Side-chain changes in a minibinder against a TfoX/Sxy family protein

A tryptophan set in a loop marks the binding site on this TfoX/Sxy family protein from Chloroflexota, whose sequence here may represent a single domain. Nearby lie a lysine- and arginine-bearing segment, several leucines and an acidic helix. All structures and binding outcomes below were computed, and none was measured.

Target sequence: MRGDLVKLRNIGAKSAAKLADIGVTSSSQLAEMGAVEAYRRLRSQRDVNIAMLWALQGALLDLPWYDLPPDIKQALLDELAEQPSAPDAQF

Starting binder, 89 residues: DDDDDDFDDDDDDANDDDNDSSGSKIQELLAMLKLLVREYLRARAAGKPISSAEALYAALSPRGQEAFDAMKKILGPRVLFRAIERLAA

Modelled complex:
């Protein structure tokens, strides 16, 4: 299920297939889930490295993963370090 | 070994875009973040307790709210607020 995802920057057929395994088959679904949650789910099922997180966020921003600003990378890492539903981070 | 090709960035047919405008997109992104940081710091200096994305949004100017709305669609409100907090620290 690769139609819409492979049109995104940084997302090819292999990444699209991995995203389908976690229930993400469209760019809308990726945007709704967010890059951090998508990365967490991929990480729970297989070996992915942190560059996948950059690729997912860059896809949503329409930026190459290698051009993702450092401050955005740090915000993503901070969110990744939190529990998805931690009470103090429920905003 | 199938776990080494993590993000499919180099081997796939969808990654061939010639993107010479990415510096402009990055500068625009950073400009929106800087605006939000400035307004965040201004609200904090005025004594407003900004502890959530909702509290920040309510304190933003109309231009700040527009930037926040655009950014939250692509970062999510949680990541966006974290980025603002980090840049302000």
């Amino acid at each position: 299920m690769r139609g819409d995802l492979v049109k995104l920057r940084n997302i090819g057929a292999k990444s699209a297939a991995k995203l389908a395994d976690i229930g993400v088959t469209s760019s809308s679904q990726l945007a709704e889930m967010g890059a951090v949650e998508a990365y967490r789910r991929l990480r729970s099922q297989r070996d992915v490295n942190i560059a996948m997180l950059w690729a997912l966020q860059g896809a949503l921003l329409d930026l190459p993963w290698y051009d993702l600003p450092p401050d955005i990378k740090q915000a993503l890492l901070d969110e990744l370090a939190e529990q998805p539903s931690a009470p103090d981070a429920q905003f | 070994d199938d776990d080494d090709d993590d993000f499919d960035d180099d081997d796939d047919d969808a990654n061939d875009d010639d993107n010479d405008s990415s510096g402009s997109k990055i500068q625009e992104l950073l400009a929106m973040l800087k605006l939000l940081v400035r307004e965040y710091l201004r609200a904090r200096a005025a004594g407003k307790p900004i502890s959530s994305a909702e509290a920040l949004y309510a304190a933003l100017s109309p231009r700040g709210q527009e930037a926040f709305d655009a950014m939250k669609k692509i970062l999510g409100p949680r990541v966006l607020f974290r980025a603002i907090e980090r840049l302000a620290a």

The binder began with an aspartate-rich loop followed by helices. Each design changed binder residues in the current lead, initially the starting sequence, and was compared with it.

The first design was L29I+R86K. Binder Leu29, in helix 1, had rested against target Leu61, Pro69 and Ile72, while Arg86, in helix 4, met target Gln74 and formed a salt bridge with Asp78. The pair was predicted to destabilize the complex and was dropped. No reliable pose emerged, leaving the cause unclear.

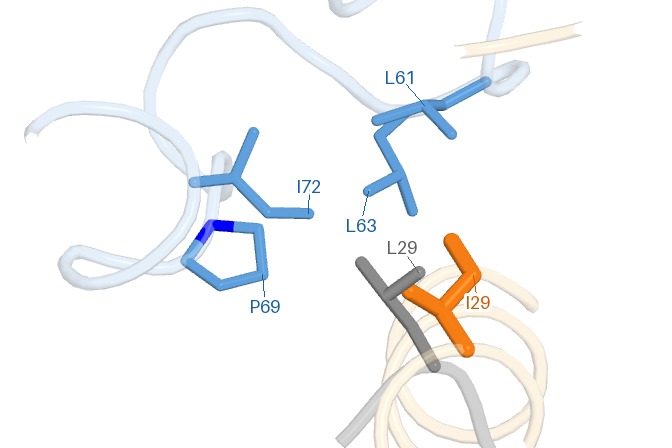
L29I beside target Leu61, Leu63, Pro69 and Ile72, with the old side chain gray, the new one orange and target residues blue. Dashes in these pictures mark polar contacts in a single prediction; the description keeps to bonds found in a majority of the models.

In D8P+A83V, loop residue Asp8 had grazed target Lys18, and Ala83 of helix 4 had only brushed target Asp71, Ile72 and Ala75. The predicted effect was positive, and this design became the current lead. In a shifted pose, Pro8 lay against target Ala55 and Trp65, and Val83 against Ile72 and Ala75. Both plausibly supplied nonpolar surface to nonpolar patches.

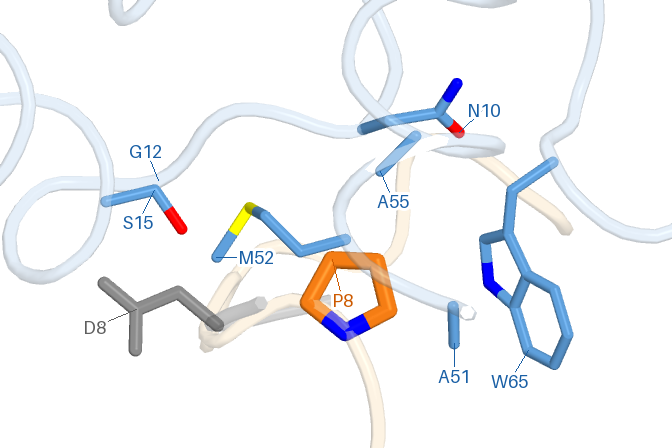
D8P with target residues including Ala51, Met52, Ala55 and Trp65.

Next came S22T+I74L. Binder Ser22, in helix 1, had skimmed target Leu63, Pro64 and Asp67. Ile74, in helix 3, had contacted target Leu60 and Leu61 and hydrogen-bonded through its backbone to Gln57. These changes were predicted to stabilize the complex and were carried forward. Thr22 settled on target Pro64, perhaps helped by its added methyl group, while Leu74 kept the Gln57 bond and Leu61 contact.

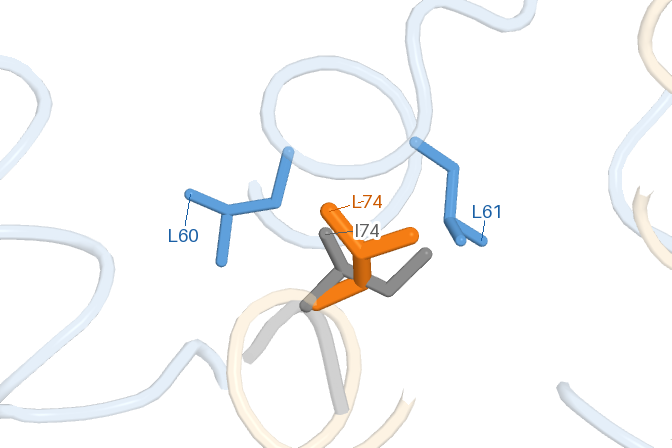
I74L beside target Leu60 and Leu61.

D16G+R78E replaced a loop aspartate that grazed target Arg9 and a helix 4 arginine salt-bridged to target Glu79. The predicted effect was negative. The pose moved, Gly16 had no steady partner, and binder Glu78 sat near target Glu79, probably turning attraction into repulsion.

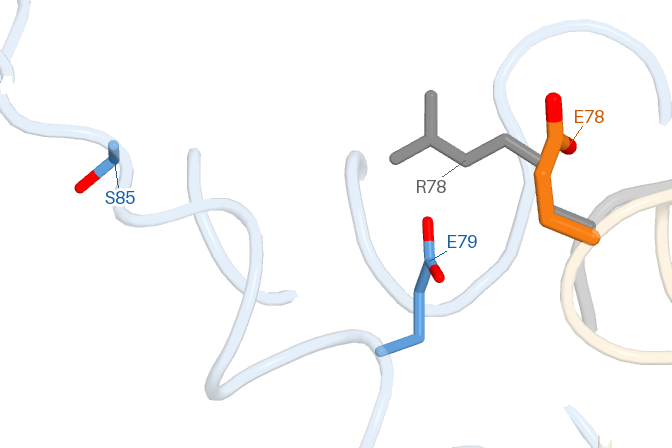
R78E with target Glu79 and Ser85.

D6S+R78F altered the same arginine, along with loop residue Asp6, which had lightly touched target Asn49. This design was predicted to destabilize the complex greatly. Ser6 made no lasting contact, and Phe78 hardly reached target Glu79. Losing the salt bridge was a likely contributor, even without introducing a like charge.

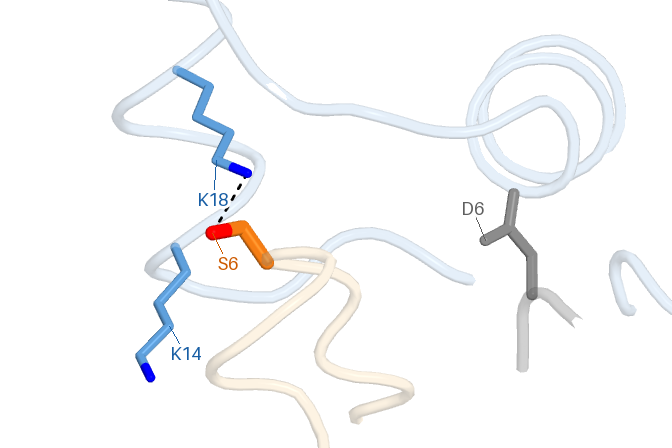
D6S near target Lys14 and Lys18, with the old binder laid onto the new pose.

In A14G+K73R, the loop alanine had no steady partner, and the helix 3 lysine only brushed target Ala31. Predicted stability was essentially unchanged, and the current lead stayed. Gly14 and Arg73 remained just as peripheral, which probably explained the tolerance.

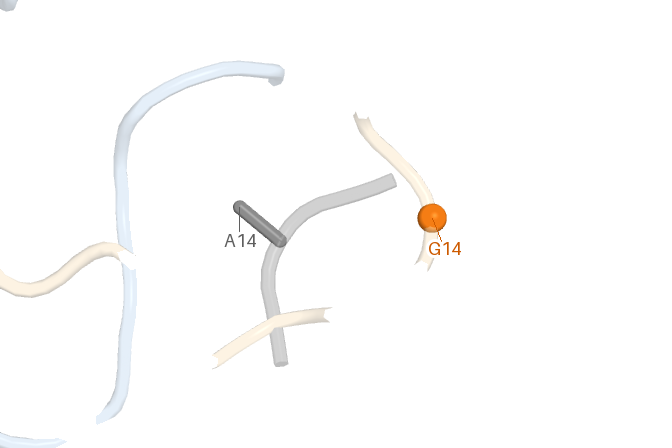
A14G, with the old binder laid onto the new pose and no target residue close enough to draw.

F7M+L75R changed loop residue Phe7, which in this comparison only skimmed target Asn49 and Ala51, and Leu75 of helix 3, which lay against target Gln57. The predicted effect was strongly negative. No dependable pose was found. A long, charged arginine may have fitted poorly in the leucine's place, but loss of the aromatic ring could also have mattered.

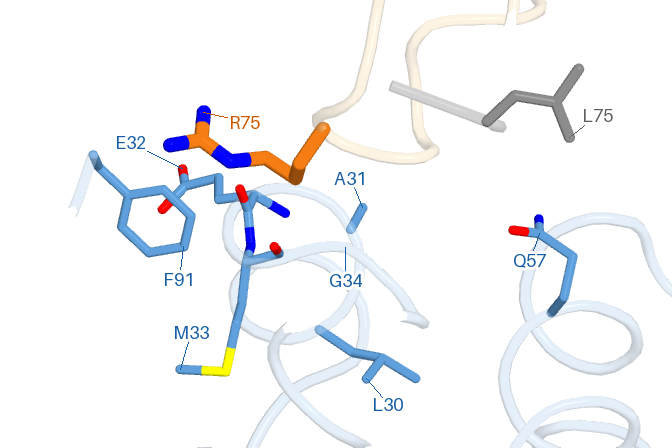
L75R laid onto the earlier design's pose, near target residues including Ala31, Glu32 and Gln57.

D2P+D9G removed two loop aspartates, neither with a steady target contact. The pair was predicted to stabilize the complex and became the current lead. Pro2 merely grazed target Asn49, and Gly9 target Lys14, so contacts did not explain the gain. Reduced charge crowding or altered loop shape were possible causes.

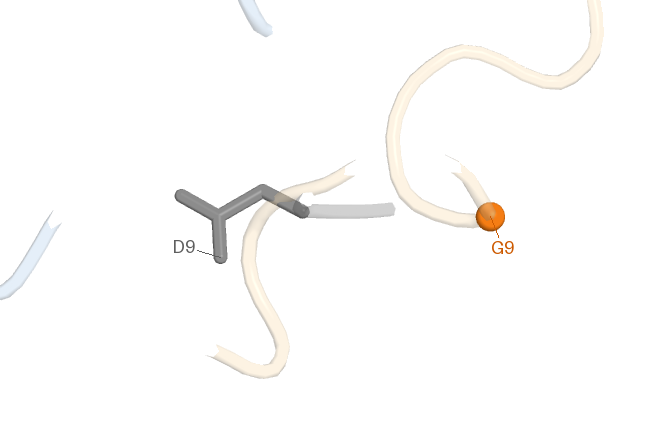
D9G, with the old binder laid onto the new pose and no target residue within drawing range.

D4S+D11E also lay in the loop. Binder Asp4 had brushed target Asn49, whereas Asp11 had contacted target Gly12 and hydrogen-bonded to Ser15 and the Lys14 backbone. The predicted effect was neutral, and neither change was kept. Both new residues lacked steady contacts, suggesting that the Asp11 bonds were dispensable.

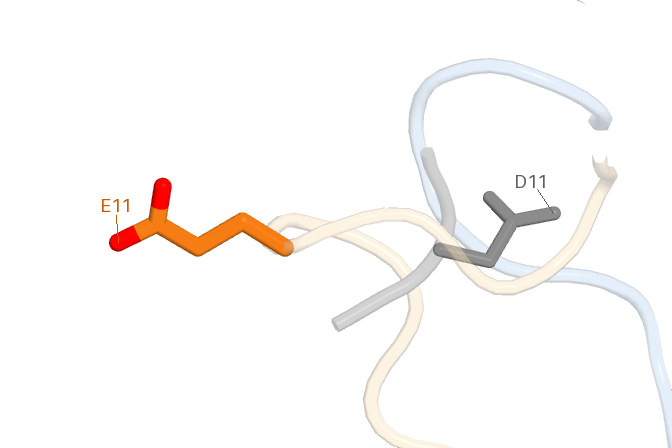
D11E, with the old binder laid onto the new pose and no target residue near enough to show.

In K25R+L87V, Lys25 of helix 1 had formed a salt bridge with target Asp62 while lying near the like-charged Arg9. Leu87, in helix 4, had leaned on target Asp71. Together the changes were predicted to destabilize the complex. The pose shifted, Arg25 traded the bridge for contact with target Leu63, and Val87 still met Asp71. The lost bridge or the shorter, less helix-friendly valine could have been responsible.

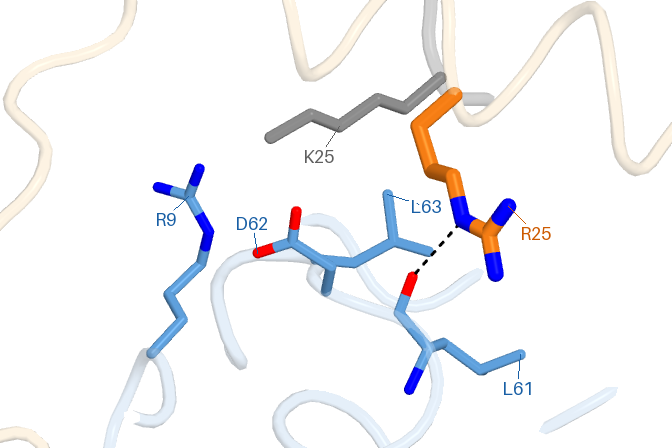
K25R among target Arg9, Leu61, Asp62 and Leu63.

K25R+L29I again replaced the lysine paired with target Asp62, this time alongside Leu29, now only loosely touching target Leu61, Leu63, Pro69 and Ile72. Little change in stability was predicted, and the current lead was retained. Arg25 hydrogen-bonded to the target Leu61 backbone, both new residues met Leu63, and Ile29 also met Leu61. These contacts may have offset the missing bridge. The result cast suspicion on L87V and R86K in the earlier pairs, without isolating either.

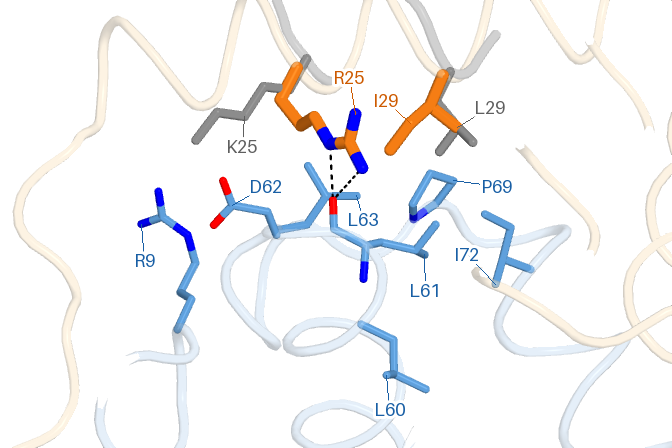
K25R+L29I with target residues including Arg9, Leu61, Asp62, Leu63 and Ile72.

D11H+R86T replaced the loop aspartate bonded to target Lys14 and Ser15, and the helix 4 arginine that now bridged to target Asp71 and lay along Gln74 and Ala75. The predicted effect was negative. In a shifted pose, His11 had no steady partner and Thr86 only rested on target Asp71. Because losing the Asp11 contacts had been tolerated before, removal of the arginine's charge and reach seemed the likelier cause.

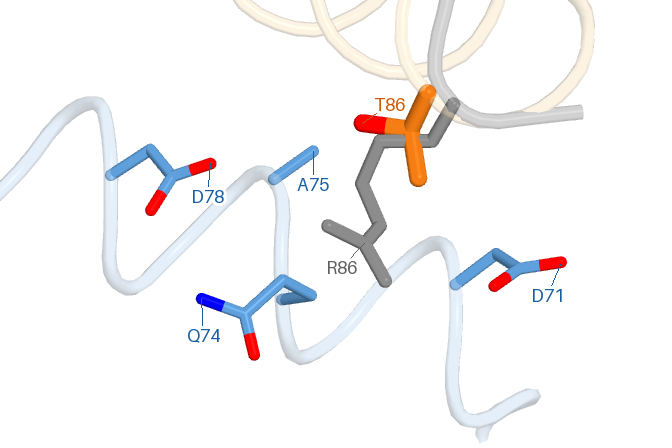
R86T beside target Asp71, Gln74, Ala75 and Asp78.

R78N+V83F changed two helix 4 residues, the arginine paired with target Glu79 and the valine seated on target Ile72. A large destabilization was predicted. Asn78 touched target Glu79 without a salt bridge, while Phe83 spread over Asp71, Ile72 and Ala75. The pose moved, and binder Arg82 lost its packing against target Asp78 and Glu79. The bulky ring may have displaced the helix, compounding the loss of charge.

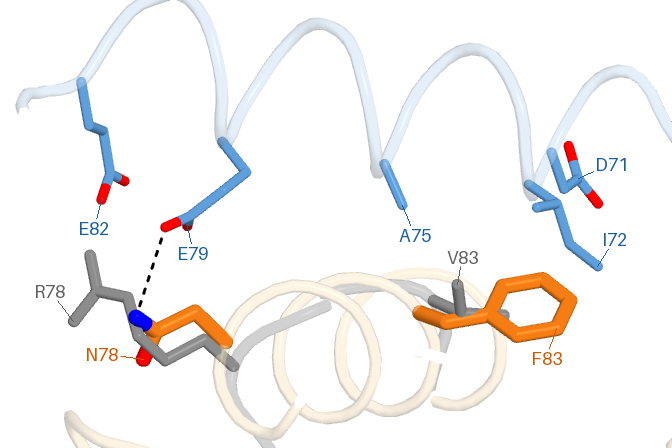
R78N+V83F with target Asp71, Ile72, Ala75, Glu79 and Glu82.

In the loop design D6V+N15E, Asp6 had by then formed a salt bridge with target Lys18, and Asn15 had skimmed target Lys7 through Asn10. The predicted effect was negligible, and the pair was not adopted. The pose shifted, Val6 grazed target Ala51, and Glu15 found no steady partner. The Lys18 bridge apparently contributed little.

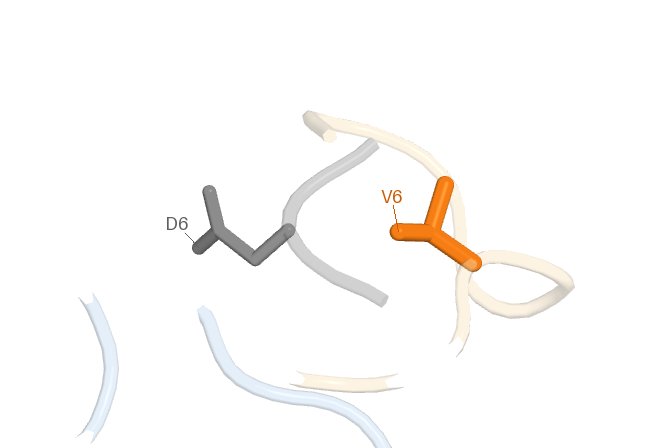
D6V, with the old binder laid onto the new pose and no target residue close enough to draw.

D4P+L74I changed the loop aspartate that brushed target Asn49 and the helix 3 leucine that met target Gln57 and Leu61. This combination was predicted to destabilize the complex. Pro4 made no steady contact, while Ile74 kept the leucine's contacts and regained target Leu60, so contacts did not account for the decline. Together with S22T+I74L, the result hinted that leucine suited this helical position better, although proline might also have constrained the loop unfavorably.

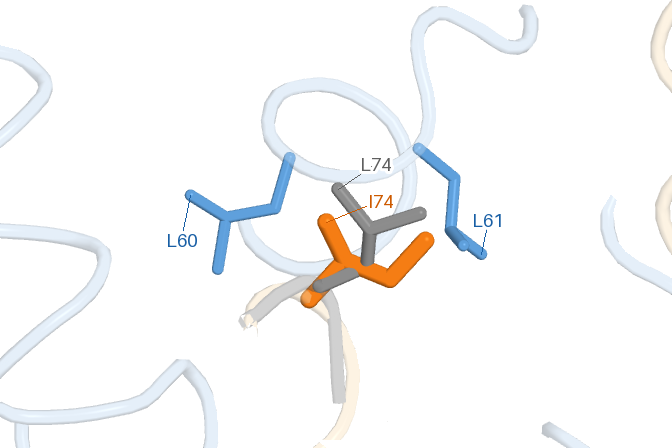
L74I beside target Leu60 and Leu61.

L29Y+R82E replaced the helix 1 leucine lying loosely against target Leu61, Leu63, Pro69 and Ile72, and a helix 4 arginine that bridged to target Glu79 and Glu82. The predicted effect was negative. Tyr29 contacted target Leu61 and Leu63 and hydrogen-bonded to the Leu61 backbone. Binder Glu82 bonded to the target Glu79 backbone but faced both target glutamates, and repulsion probably outweighed the new bonds.

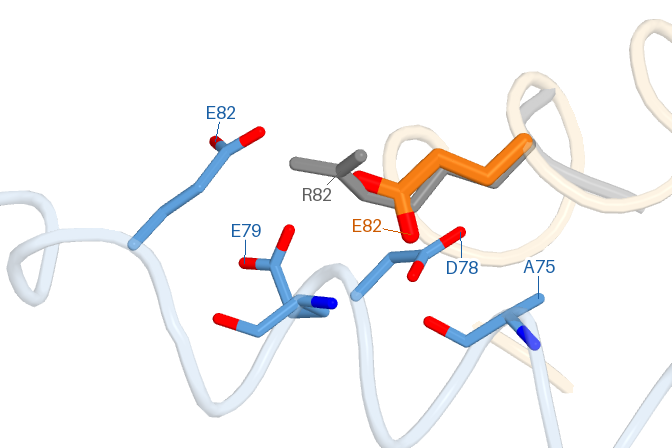
R82E with target Ala75, Asp78, Glu79 and Glu82.

The best design overall carried D2P+D8P+D9G+S22T+I74L+A83V. Its interface was modelled with confidence, and it was predicted to form a far more stable complex than the starting binder.

Final binder: DPDDDDFPGDDDDANDDDNDSTGSKIQELLAMLKLLVREYLRARAAGKPISSAEALYAALSPRGQEAFDAMKKLLGPRVLFRVIERLAA

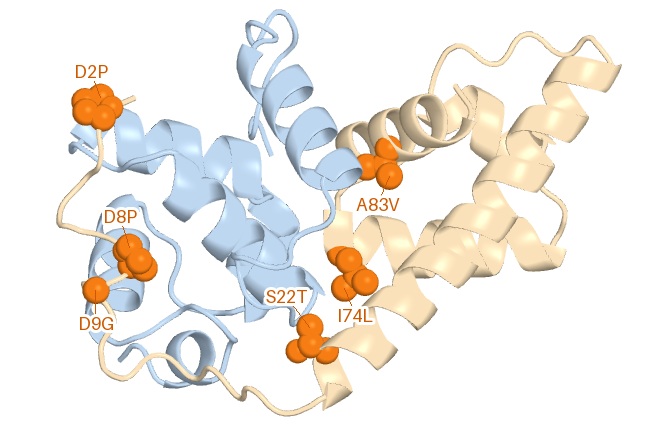
The whole final complex, with the target pale blue, the binder pale orange and side chains that differ from the start as orange spheres.

Because changes came in pairs, single-position preferences remained inferences. The predictions most consistently favored arginines at binder positions 78, 82 and 86, facing target Glu79, Glu82 and Asp71. Beside them, they favored modest nonpolar side chains: Val79 against target Leu76, Val83 against Ile72, and Leu87 alongside Asp71. Binder Leu74 and Leu75 covered target Gln57 and Leu61, while Thr22 and Ile26 met target Pro64 and Leu63. In the loop, the favored design placed Phe7 and Pro8 against target Trp65 and shed several aspartates, and its polar contacts at positions 6 and 11 appeared replaceable. The predictions disfavored designs that placed acids opposite the target's acidic helix, replaced any of the three arginines, put a bulky ring at position 83, or exchanged Phe7 and Leu75 together for methionine and arginine.